Interviewer: A phenylalanine in a surface loop marks this site on our target, a fungal peptidylprolyl isomerase.

The target sequence: MASKALSFFSRPGPGLRTSLSTPTSKPTTTRTFSQSAFRMGVTKTQISAGNGVDKPKAGDQITMEYTGNLYDPNAPGGKGKQFDSSVGRGDFKTKIGVGQLIKGWDEGIIETDGGMTLGEKATLLITGDYAYGDRGFPGLIPANATLIFDVQLKAINDKKM

The starting minibinder, 80 residues long: QPISPADRETVRRMREVMASKGWDVSGQSDEDLGRRLEEVRRRYRIPPAPNYEDDMIKAFARVVVADIRGEDPYSPAYQQ

Designer: That is target F137. Every structure and binding effect here is a prediction model's plausible guess, not a measurement. Mutations are always in the binder, and the residues they touch are the target's.

Interviewer: I only have budget for mutants that improve binding. Does Y44→I + A59→Q qualify?

Designer: Y44, in helix 2, rests against F137 and P138, its backbone hydrogen-bonding to Y132. A59, in helix 3, touches F137 and L140. The pair doesn't qualify; predicted binding goes down. No reliable pose emerges, and neither mutation can be singled out.

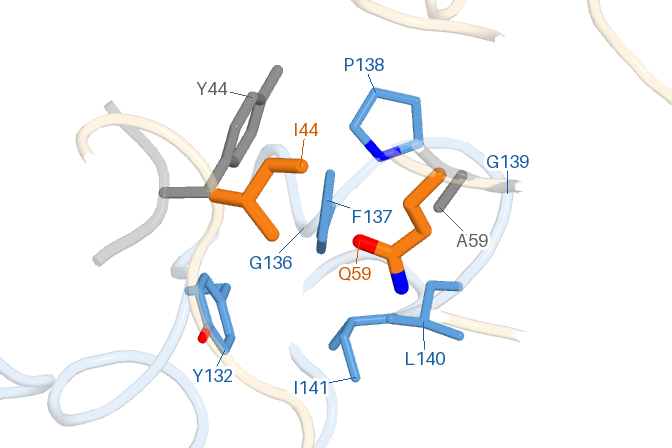
Y44→I + A59→Q overlaid on the parent's pose near Y132, F137 and L140, with old side chains gray, new ones orange and target residues blue. Each close-up shows one of several predicted models, with close polar atoms joined by dashes; some don't hold up in repeat predictions, and the text doesn't count them.

Interviewer: With Y44→A + Y74→W, does the binder hold on any differently?

Designer: Besides Y44, this replaces a loop tyrosine that touches R135 and P138 and hydrogen-bonds to the G136 backbone. Yes, it is predicted to lose hold. Its placement is uncertain, and either mutation could be responsible.

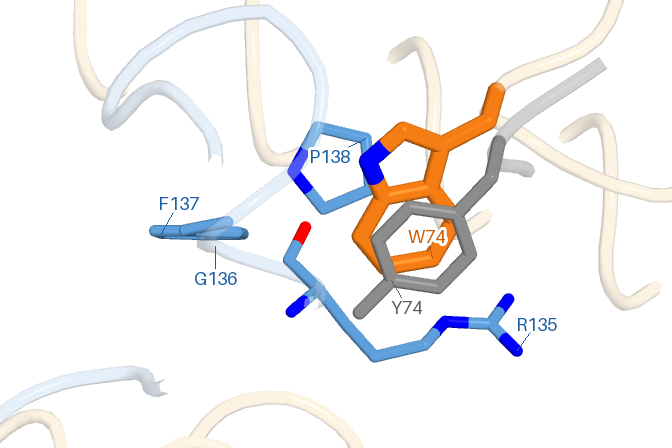
Y74→W overlaid on the parent's pose beside target R135 through P138.

Interviewer: Is binding lower or higher after E53→Q?

Designer: Loop residue E53 hydrogen-bonds to Q82. Computed binding is essentially the same. Glutamine leans on D84 instead, perhaps an even trade.

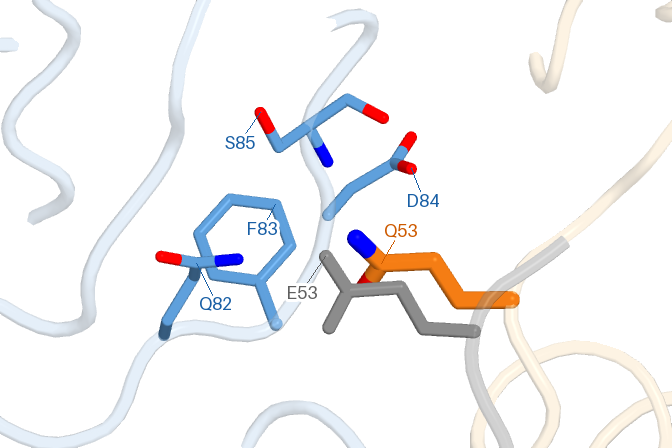
E53→Q beside target Q82 through S85.

Interviewer: If D72→H were built, would it beat the parent sequence?

Designer: D72, in a loop, forms a salt bridge with R135. Probably not; the mutant is expected to fall short. It has no dependable pose, but losing the negative charge beside arginine is a plausible cause.

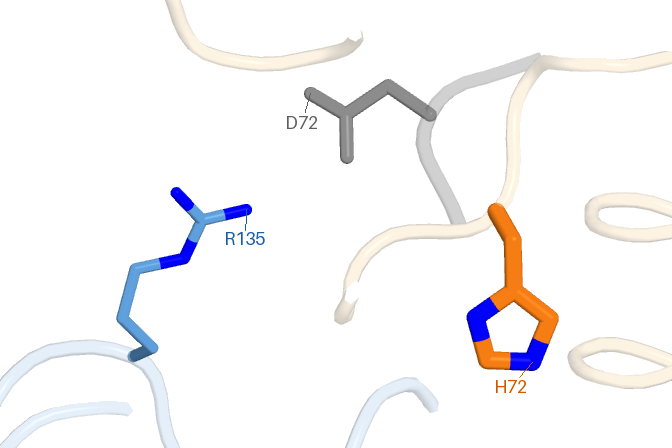
D72→H overlaid on the parent's pose beside target R135.

Interviewer: Does E53→L + R62→V earn a place in my budget?

Designer: E53 has that Q82 bond, while R62 in helix 3 only grazes G139. It qualifies; predicted binding goes up, and this becomes the parent sequence. L53 lies against Q82, F83 and D84, whereas V62 makes no lasting contact. Leucine's nonpolar packing may explain the gain, though this pair cannot establish that.

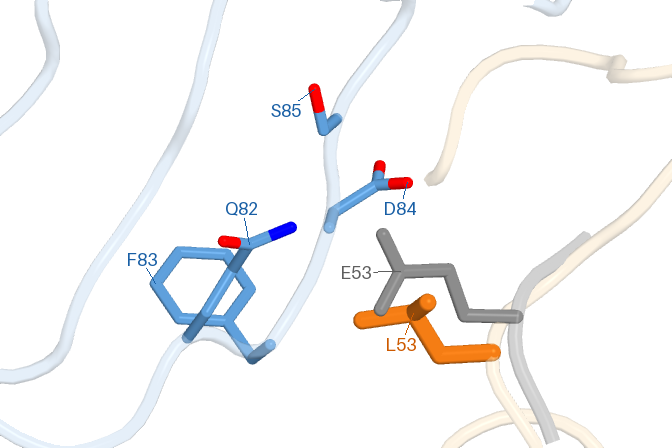
E53→L beside target Q82, F83 and D84.

Interviewer: If we swap in Y44→E, does the grip change?

Designer: Y44 still meets Y132, F137 and P138. Yes, the modelled grip weakens. Glutamate keeps only F137, and a charge probably suits that nonpolar patch less than a ring does.

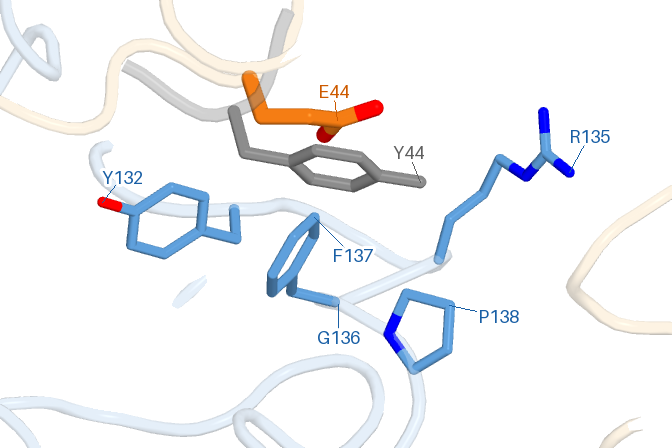
Y44→E near target Y132, F137 and P138.

Interviewer: Is binding higher or lower with R45→N?

Designer: Loop residue R45 lies along Q100, L101 and I102 and hydrogen-bonds to the G99 backbone. Lower, by prediction. Asparagine touches F9 instead, and is presumably too short to replace arginine's contacts.

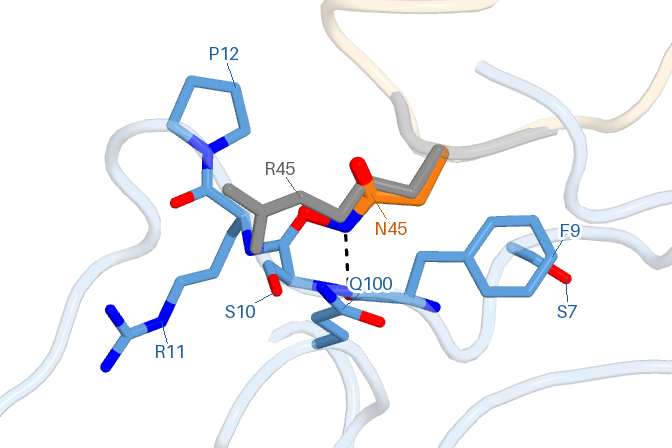
R45→N near target F9 and Q100, with the old binder overlaid on the new pose.

Interviewer: Would I46→V + D55→Y outdo the parent sequence?

Designer: I46, in the loop, touches Y132 and F137; D55, in helix 3, forms a salt bridge with K81. Probably not; it is predicted to fall short. Valine keeps only F137, while tyrosine meets K81, F83 and L140 without pairing charges. Either loss could matter.

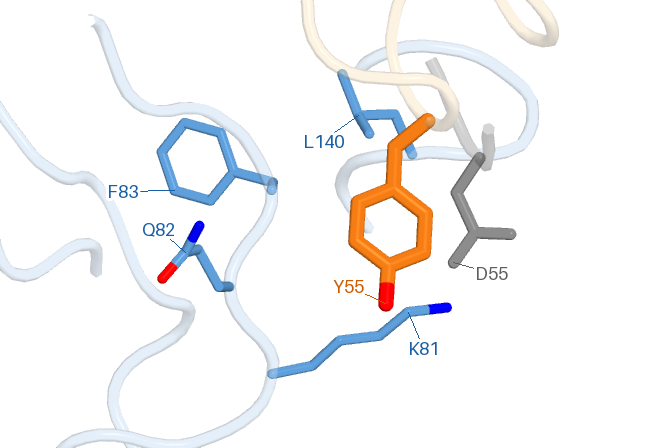
D55→Y beside target K81, F83 and L140.

Interviewer: Does R43→G qualify as an improvement?

Designer: R43, in helix 2, has no persistent target contact. It doesn't; computed binding drops sharply, with no trustworthy pose. Contacts don't explain this, but glycine's flexibility may destabilize the helix.

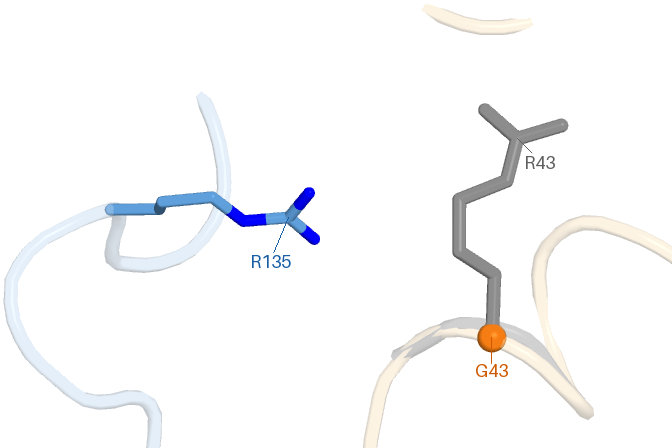
R43→G overlaid on the parent's pose near target R135.

Interviewer: Does L53→S + A59→S hold the target any differently?

Designer: L53 covers Q82 through D84, and A59 touches F137. Not really; the prediction is about as before. S53 merely brushes F83, while S59 keeps F137 and hydrogen-bonds to the P138 backbone. A gain may offset a loss.

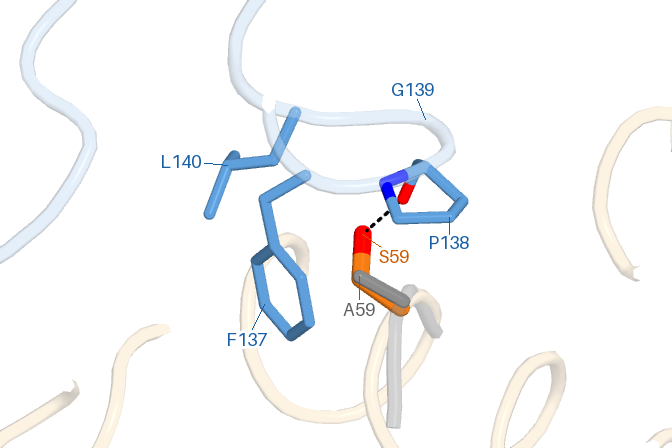
A59→S beside target F137 through L140.

Interviewer: Which way does binding go after R43→W + M56→N?

Designer: R43 lacks a regular partner, but M56, in helix 3, sits against D84, F137 and L140. Predicted binding is far lower, and no pose is convincing. A short polar residue may serve that largely greasy patch poorly, though tryptophan could also contribute.

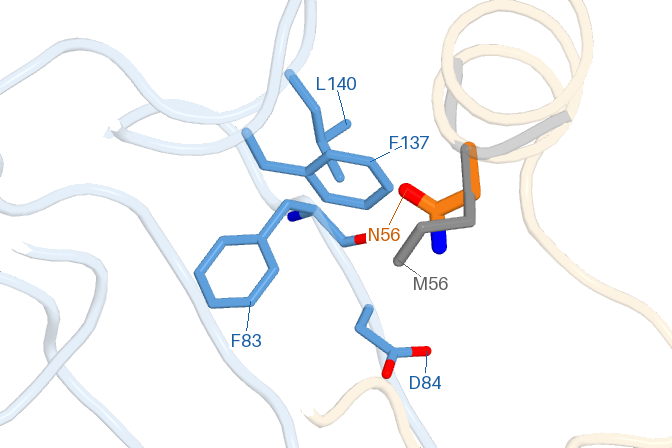
M56→N overlaid on the parent's pose near target D84, F137 and L140.

Interviewer: Assuming P47→K + A49→D were built, would it beat the parent sequence?

Designer: In the loop, P47 rests on F92 and A49 skims R89. Probably not; it is expected to fall far short. Without a reliable pose, I can only suspect lost proline rigidity or charges poorly suited to an aromatic surface.

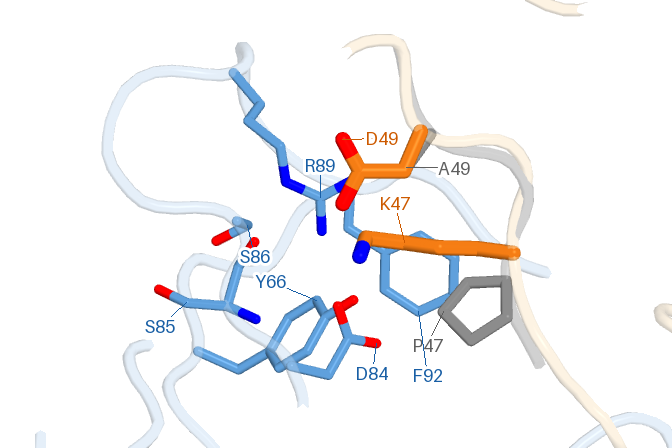
P47→K + A49→D overlaid on the parent's pose near target Y66, R89 and F92.

Interviewer: Is P5→A + A49→I worth my budget?

Designer: P5, in helix 1, has no stable contact, and A49 just skims R89. It is; predicted binding rises greatly, giving a new parent sequence. A5 still lacks a partner, but I49 reaches Y66, S86 and F92. The pose shifts, bringing binder P47, P48 and P50 against target Y66, F92 and G90, respectively. Isoleucine plausibly fills nonpolar space that alanine leaves empty.

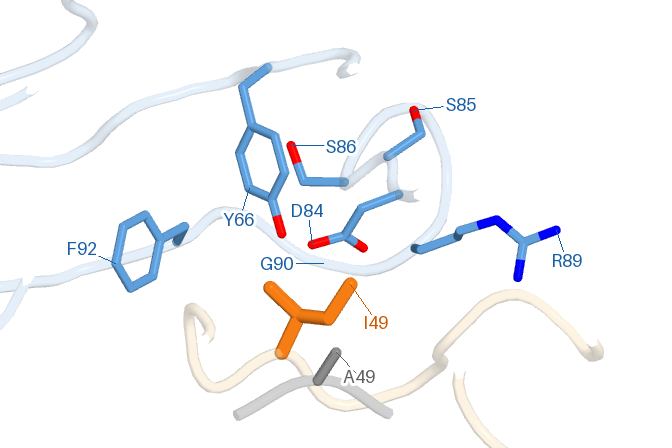
A49→I beside target Y66, S86 and F92.

Interviewer: If we swap in I49→A + L53→S, does the hold change?

Designer: I49 has those contacts, and L53 now touches R89 as well as Q82 through D84. Yes, the modelled hold is far weaker. A49 only grazes R89, S53 only F83, and the pose shifts. Since A5 remains and S53 is tolerated in the earlier pair, I49 looks like the main contributor.

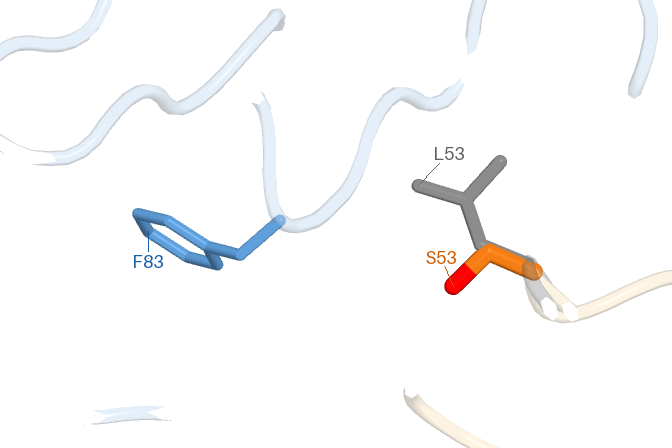
L53→S near target F83, with the old binder overlaid on the new pose.

Interviewer: Is binding lower or higher after V62→R?

Designer: V62 scarcely reaches P138. Neither; computed binding is essentially unchanged. Arginine only brushes P138 and G139. This reversal suggests that L53 supplies the gain in E53→L + R62→V. The parent sequence keeps valine.

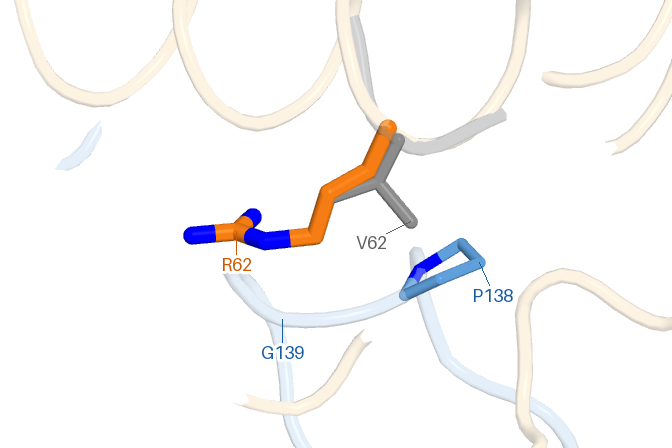
V62→R near target P138 and G139.

Interviewer: Would F60→L bind better than the parent sequence?

Designer: F60, in helix 3, presses on F137. Most likely, yes; the prediction improves, and the mutation is kept. Leucine still meets F137, and binder N51 gains a backbone-to-backbone hydrogen bond with target R89, although some packing elsewhere disappears. The smaller side chain may let the binder settle more comfortably.

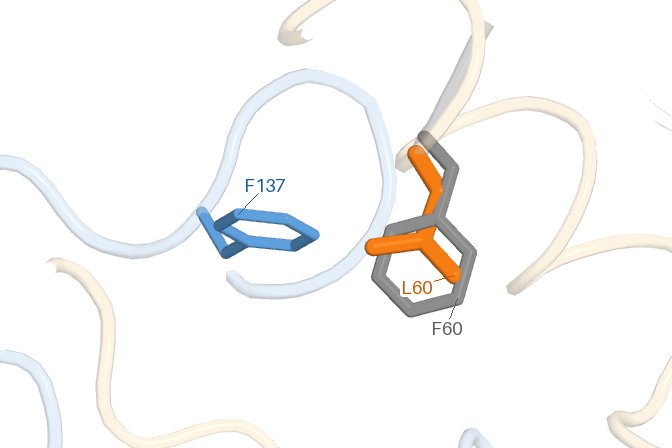
F60→L beside target F137.

Interviewer: Which design comes out best overall?

Designer: The one carrying P5→A + A49→I + E53→L + F60→L + R62→V, predicted to bind far better than the start, with a confidently modelled interface.

Its sequence: QPISAADRETVRRMREVMASKGWDVSGQSDEDLGRRLEEVRRRYRIPPIPNYLDDMIKALAVVVVADIRGEDPYSPAYQQ

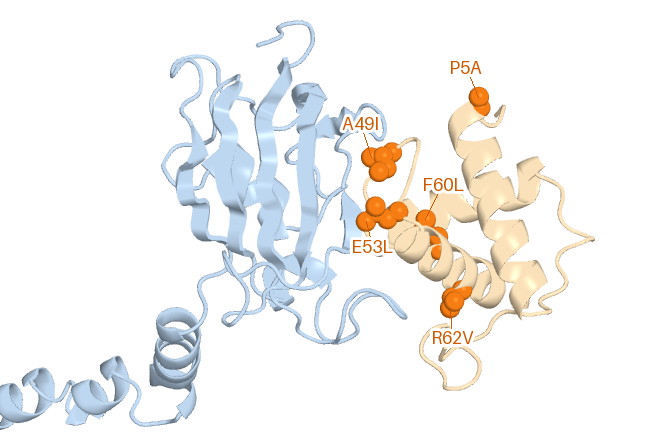
The final complex, with the target pale blue, the binder pale orange and side chains that differ from the start as orange spheres.

Interviewer: What does this target want from a binder?

Designer: The predictions favor nonpolar packing in several patches. Binder Y44, I46, A59, L60 and V63 surround target F137, with leucine preferred over phenylalanine at 60 and M56 covering nearby L140. Binder P47 and I49 cover target Y66 and F92, and L53 lies along F83, though serine at 53 passes when paired with S59.

They also favor keeping the long binder R45 against the target's G99 backbone, and acidic D55 and D72 opposite target K81 and R135. They disfavor glutamate at 44, asparagine at 45, histidine at 72 and glycine at helical position 43, even though that position has no steady partner. Paired mutations also caution, less conclusively, against charges at 47 and 49, smaller side chains at 46 and 49, and a short polar residue at 56.